A histidine on a loop of the target is the most distinctive residue of this site. The target is a MarR family transcriptional regulator from Solirubrobacter, possibly just one domain of it, and the binder is a helical miniprotein of 91 residues. All structures here are computed, and every change in binding is a model's estimate of the interface, with nothing measured.

Target: MASEPRVISPHVGYVIGRLDRAIRKEIGALVAPFGLTVPKYTALSILRDRPGLSNAQLARRVYVTPQSMAEVLNALEADGYIVRSPAANHGRVLEVSLSERGREVLAACDRAVNHMENAMLADLDEAGREQLLEALVNAVYRLGAGFGPR

Starting binder: GFDLDFLDRASDSPEFQEYARRLREAAARVAELDDIYRAGGRLSSEELREQMAEIRELNLAFQASFPDIPELEELFEQLYDVMAYLIWKNR

Structure prediction before any mutation:
Amino acid sequence: MASEPRVISPHVGYVIGRLDRAIRKEIGALVAPFGLTVPKYTALSILRDRPGLSNAQLARRVYVTPQSMAEVLNALEADGYIVRSPAANHGRVLEVSLSERGREVLAACDRAVNHMENAMLADLDEAGREQLLEALVNAVYRLGAGFGPR
Amino acid sequence: GFDLDFLDRASDSPEFQEYARRLREAAARVAELDDIYRAGGRLSSEELREQMAEIRELNLAFQASFPDIPELEELFEQLYDVMAYLIWKNR
């Protein structure tokens, strides 16, 4: 009697890599109608949670050069999405934060991205999505790729 | 732990060295909190938030007085990442 056909599972890392490429393409399409690129959207997202990051710190998180990040920030400022203001207690430092218009455009983009994410994960309930998120966060931390020392 | 050896060669300024002392203490505390977590210990949410606030204050202080030191920029990213992870795990 023949056994069940074996399904050879791909490496998780390979699947994540394919998923990452697909997600970046989808986000690019979703934010373009708002006049944003993926780096601009990503920068707004990071600045919402962590105002006051330096240009170099932002560049590393957006995966661009410091020169490219400066260009992104200048474009966002010109479009009225960010403001630069003196930091409390350190007035020589200009902190970058979102303007009200920046918060509004980010919220609109986030709604579109959330809808895409919900469709992508439609087979998972809330508990399954939480387990997936926790597993990915732990893996990122163990590899030193953005949630801790390498 | 964190690689802090560059602090000795980055500046002879007494002001820099005082901030460097605070940064060494903050980095040591972050490493200690991470060690407690990895050993299965419990962390206080208030202590984690206070430590994150100290790291943020030091980041701004170095940006104000001693900008453009690549090793500092990388170190602060590493410190933020560990703290963000610990805060998230302690939620």

In the starting model, the binder's helix 3 lies against the target's His90 loop and the stretch from Pro51 to Gln57. Helix 4 runs past the target's Arg60 and Arg61 to the helix carrying Leu133, Glu134 and Val137. Every mutation is in the binder, and each variant is compared with the baseline, the best design up to that point.

## Variant 1: position 88

With Trp88→Phe, predicted binding stays put. The tryptophan, on helix 4, rests against the target's Leu133, Glu134 and Val137. Phenylalanine keeps those partners and also reaches Phe147, while the binder's Arg56 loses its hydrogen bond to the backbone of target Pro51. A single aromatic ring seems enough for this largely nonpolar patch. The starting design remains the baseline.

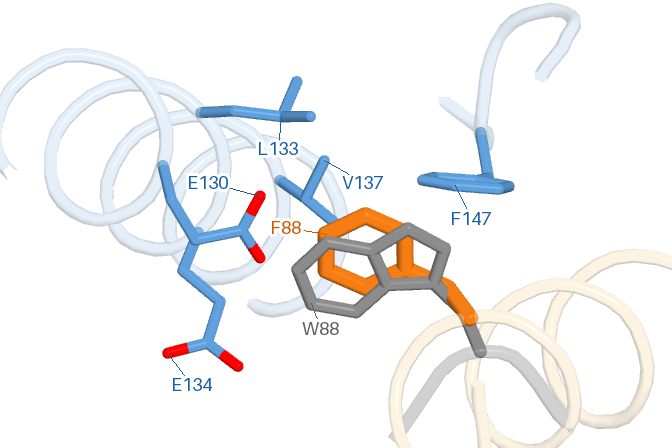
Trp88→Phe beside the target's Leu133, Glu134, Val137 and Phe147, with the old side chain in gray, the new one in orange and target residues in blue. The close-ups each come from a single predicted structure, whose polar contacts are dashed; the text follows the consensus of the predictions, so the two can differ.

## Variant 2: position 9

Arg9→Asp leaves the expected affinity essentially unaltered. Neither side chain makes a lasting contact with the target from this spot on helix 1. Elsewhere, the binder's Glu74 gains a salt bridge to target Arg60, and the binder's Arg56 lets go of target Pro51 and Glu95. These shifts may offset one another, and the mutation is not kept.

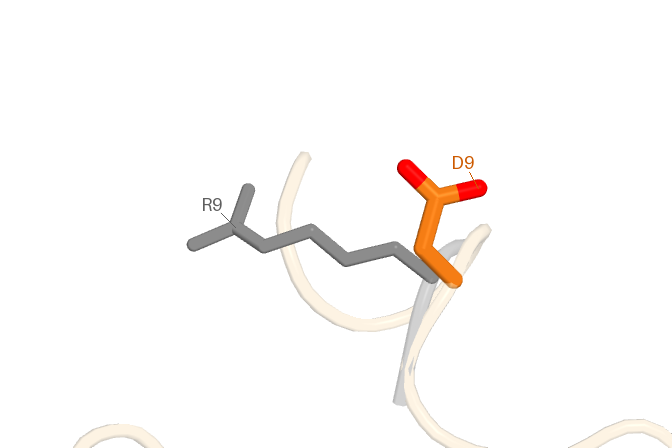
Arg9→Asp, with no target residue near enough to be drawn.

## Variant 3: positions 57 and 63

The Glu57→Gly + Gln63→Thr variant is predicted to bind far less strongly. In the baseline, Glu57 lies against the target's His90 and hydrogen-bonds to it. Gln63 bonds to the backbone of target Gly52 and fits against Ser54 and Val93. The variant cannot be placed reliably, so its contacts are unknown. Glycine has no side chain to offer the histidine, and threonine is probably too short to stand in for glutamine, but either or both could be responsible.

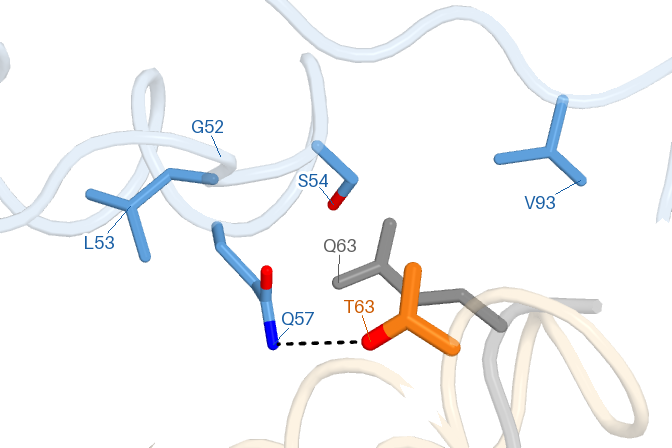
Gln63→Thr with the target's Gly52, Leu53, Ser54, Gln57 and Val93.

## Variant 4: positions 23 and 25

Applied to the baseline, Leu23→Ile + Glu25→Ala is predicted to favor binding. Both positions are on helix 2, and neither holds a contact with the target before or after. The visible gain is a salt bridge from the binder's terminal Arg91 to target Glu134, which does not tell us how the mutations act. They may adjust the binder's own fold, and their contributions cannot be separated. This variant becomes the baseline.

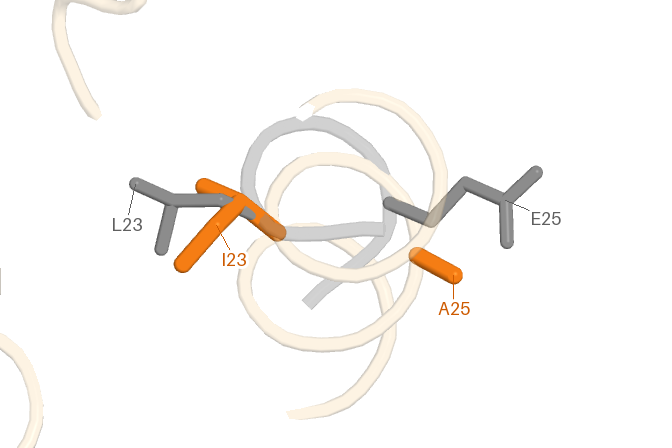
Leu23→Ile + Glu25→Ala, with no target residue in drawing range.

## Variant 5: positions 59 and 80

Relative to the new baseline, Asn59→Arg + Tyr80→Phe sharply lowers computed affinity. Asn59, on helix 3, hydrogen-bonds to the target's Gln57 and Gly52 backbone, while Tyr80, on helix 4, leans on target Leu53. The model finds no dependable arrangement for the variant. Phenylalanine removes only a hydroxyl, whereas arginine puts a long, charged chain where a compact amide fitted. I suspect the arginine, though the pair does not isolate it.

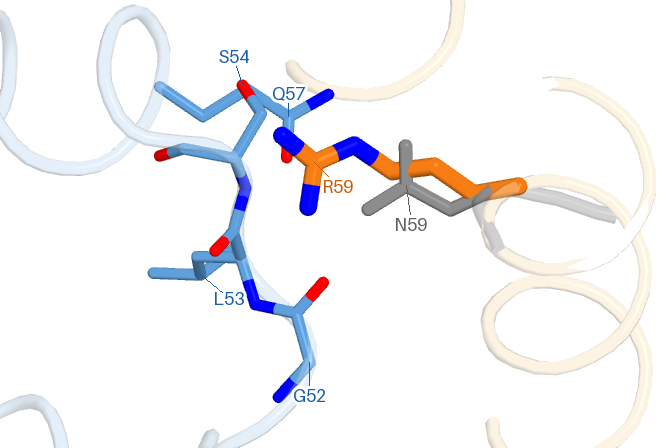
Asn59→Arg, with the variant laid onto the earlier design's pose, near the target's Gly52, Leu53, Ser54 and Gln57.

## Variant 6: position 61

Ala61→Leu comes out as inconsequential for predicted binding. The alanine only grazes the target's His90, and leucine extends far enough to lie against it. There is evidently room for a larger side chain, but covering more of the histidine from here brings no clear return. The baseline keeps its alanine.

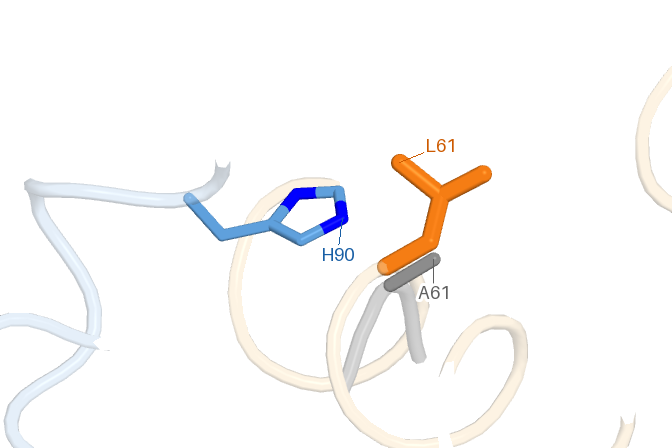
Ala61→Leu next to the target's His90.

## Variant 7: position 63

With Gln63→Tyr, modelled binding goes down. The mutation removes the amide that bonds to the target's Gly52 backbone from beside Ser54 and Val93, and the resulting placement is too uncertain to read. A rigid ring probably cannot reproduce that geometry. Since this is a lone mutation, it shows that position 63 is sensitive in its own right, which also fits the result for the threonine-containing variant. Glutamine stays.

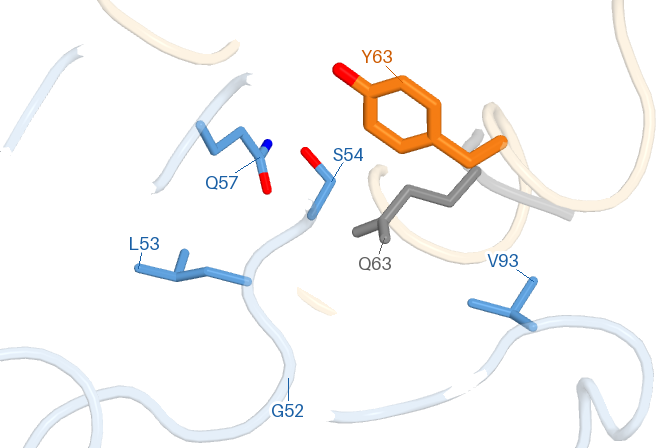
Gln63→Tyr among the target's Gly52, Leu53, Ser54, Gln57 and Val93.

## Variant 8: positions 64 and 82

Ala64→Leu + Val82→Tyr leaves the expected affinity severely compromised. Ala64 sits against the target's His90, and Val82, on helix 4, just brushes target Tyr141. No trustworthy complex emerges for the variant. Both mutations add bulk, so leucine may push the histidine loop away, or tyrosine may crowd its surroundings. The pair cannot distinguish these possibilities and is dropped.

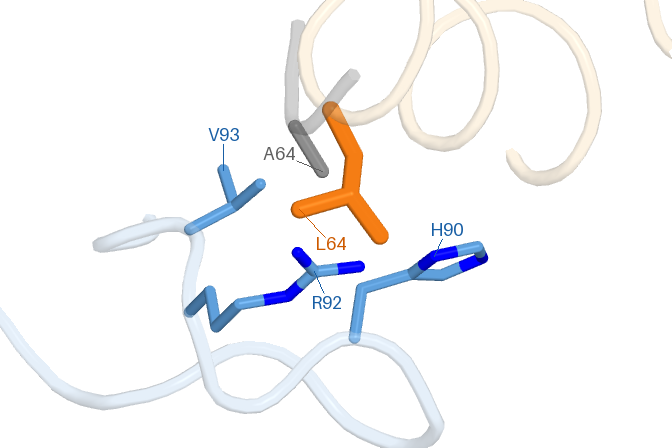
Ala64→Leu beside the target's His90, Arg92 and Val93.

## Variant 9: position 65

The Ser65→Asp variant is expected to bind about as strongly as the baseline. The serine, on helix 3, has no persistent partner on the target, while aspartate forms a salt bridge with target Arg92. An ion pair at the edge of an interface competes with water, which may be why this one adds so little. It is not carried forward.

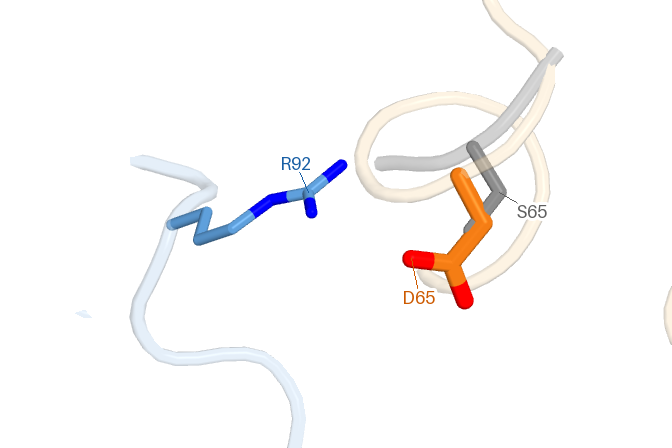
Ser65→Asp with the target's Arg92.

## Variant 10: positions 60 and 63

Applied to the baseline, Leu60→Val + Gln63→Glu is predicted to strongly disfavor binding. Leu60 normally nestles against the target's Ala87 and His90, and the shorter valine may fall short of them. Glutamate has the shape of Gln63 but lacks its hydrogen-bond donor, so it could not satisfy a backbone carbonyl at target Gly52. The variant's position on the target is unresolved, leaving both explanations as inferences.

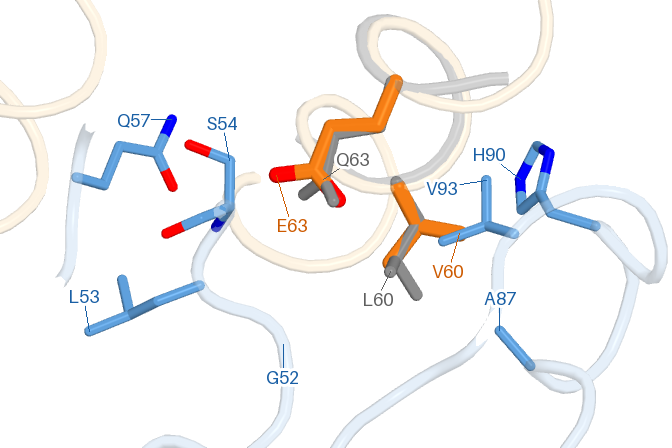
Leu60→Val + Gln63→Glu, with the variant laid onto the earlier design's pose, near the target's Gly52, Ser54, Ala87, His90 and Val93.

## Variant 11: positions 34 and 80

Asp34→Gln + Tyr80→Met keeps computed affinity close to the baseline. On helix 2, glutamine turns a glancing contact with target Tyr141 into a hydrogen bond. Methionine takes over the tyrosine's contact with target Leu53, and the binder's Glu77 settles against target Gln57. Position 80 seems to need neither a ring nor a hydroxyl here, adding to the suspicion of Asn59→Arg in variant 5. Neither mutation is adopted.

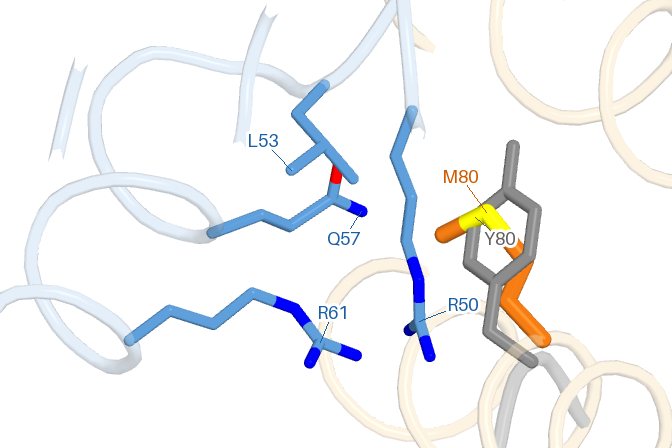
Tyr80→Met with the target's Arg50, Leu53, Gln57 and Arg61.

## Variant 12: position 84

Ala84→Ser proves immaterial to predicted binding. The alanine, on helix 4, touches the target's Phe147, whereas serine hydrogen-bonds to target Arg50. A small nonpolar contact is traded for a polar one, apparently of similar worth, and the baseline stands.

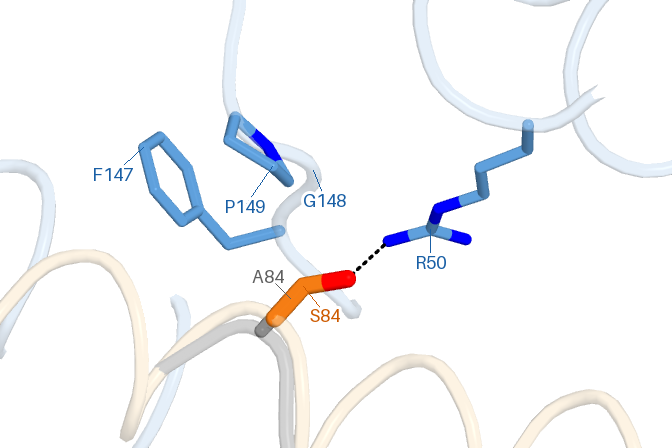
Ala84→Ser near the target's Arg50, Phe147, Gly148 and Pro149.

## Variant 13: positions 60 and 89

With Leu60→Glu + Lys89→Arg, modelled binding falls steeply. Lys89, at the end of helix 4, forms a salt bridge with target Glu134 and a hydrogen bond with Asn138, and arginine could in principle do the same. Glutamate is the more drastic replacement, bringing charge to where Leu60 covers target Ala87 and His90. The model cannot settle on a complex. Both variants that replace Leu60 fare badly, although each carries a second mutation.

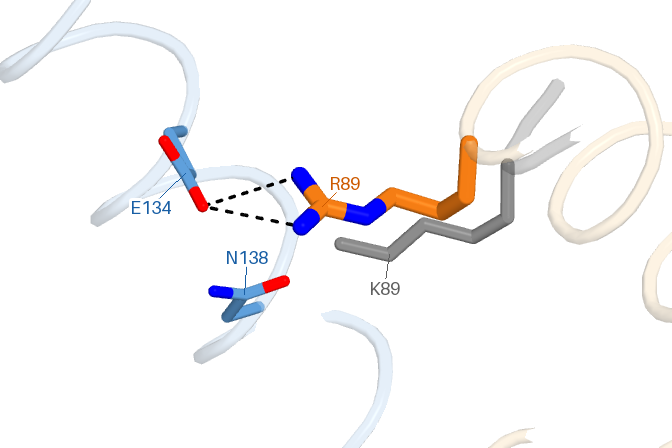
Lys89→Arg with the target's Glu134 and Asn138.

## Variant 14: positions 59 and 91

Asn59→His + Arg91→Asn greatly weakens the expected affinity. Histidine can form hydrogen bonds, but its ring may not fit where Asn59 links the target's Gly52 and Gln57. Asparagine at the binder's terminus cannot make the salt bridges from Arg91 to target Glu130 and Glu134. With no reliable placement to inspect, the blame stays shared, though this is another large drop involving position 59.

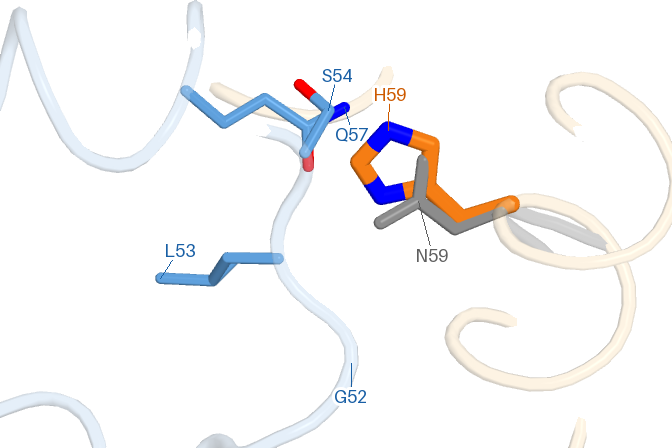
Asn59→His, with the variant laid onto the earlier design's pose, near the target's Gly52, Leu53, Ser54 and Gln57.

## Variant 15: positions 61 and 88

The Ala61→Gly + Trp88→Phe variant is predicted to bind more strongly. Glycine, like alanine, only skims the target's His90, and Phe88 retains the contacts with target Leu133, Glu134 and Val137. The differences appear along helix 3. The binder's Glu57 lies less closely against His90 and gains a hydrogen bond to target Asn89, while Leu60 reaches target Gly52.

Trp88→Phe alone was neutral on the starting design, so glycine may be letting helix 3 reseat. It was never tried alone, however, and the gain belongs to the pair. Both mutations enter the baseline.

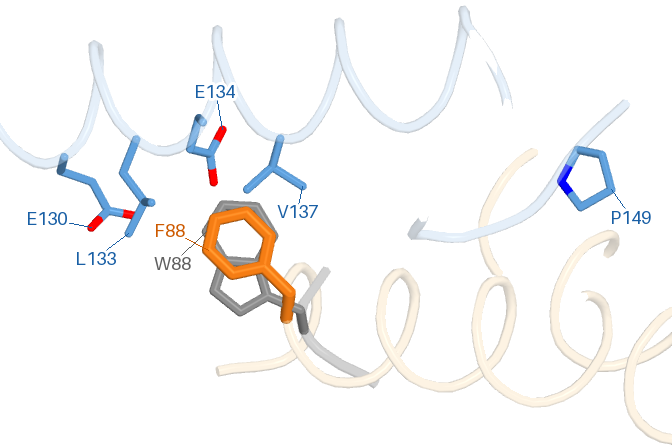
Trp88→Phe with the target's Glu130, Leu133, Glu134, Val137 and Pro149.

## Variant 16: position 89

Applied to this baseline, Lys89→Ile is predicted to strongly favor binding. The lysine's salt bridge to target Glu134 and hydrogen bond to Asn138 disappear, and isoleucine makes only a faint contact with Leu133. That local exchange hardly explains the result.

The larger change is at the target's C-terminal tail. The binder's Phe2 now meets Pro149, Asp34 forms a salt bridge with Arg150, and Arg38 bonds to the Arg150 backbone. In exchange, the binder's Leu60, Glu73 and Glu77 give up contacts with target Gly52, Ser54 and Arg60, respectively, although Glu77 retains its salt bridge. My reading is that removing the lysine permits an arrangement that holds the tail better. The mutation is kept.

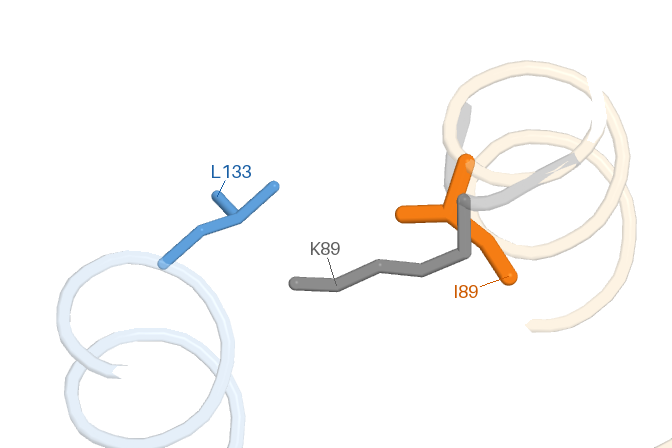
Lys89→Ile, with the old binder laid onto the new pose, beside the target's Leu133.

## What this target wants

The best design carries Leu23→Ile + Glu25→Ala + Ala61→Gly + Trp88→Phe + Lys89→Ile. It is predicted to bind far better than the start, and its interface is modelled with confidence.

Final binder: GFDLDFLDRASDSPEFQEYARRIRAAAARVAELDDIYRAGGRLSSEELREQMAEIRELNLGFQASFPDIPELEELFEQLYDVMAYLIFINR

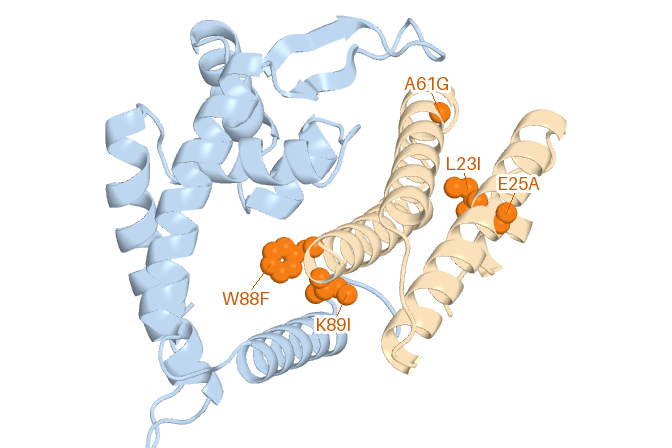
The whole final complex, with the target in pale blue, the binder in pale orange and side chains that differ from the start as orange spheres.

The predictions favor preserving the face of helix 3. That means amides at binder positions 59 and 63 for the target's Gly52 backbone, leucine at 60 against Ala87 and His90, glutamate at 57 for Asn89 and His90, and a small residue at 64. The evidence is most direct for Gln63, since the others changed only in pairs.

Along helix 4, the favored design offers acidic Glu77 and Asp81 to the target's Arg50, Arg60 and Arg61. Binder Tyr80 covers target Leu53, Val82 meets Phe147, and Tyr85 and Phe88 lie on the patch around Leu133. Positions 80, 84 and 88 tolerate the substitutions that keep a comparable contact. At 89 the predictions prefer isoleucine to lysine, with binder Phe2, Asp34 and Arg38 engaging the target's tail.

The changes to avoid, by these predictions, are those that bring bulk or charge to binder positions 59, 60, 63 and 64, or shorten the side chains at 57, 60 and 63. Adding a contact at the rim, as with leucine at 61 or aspartate at 65, is expected to gain little.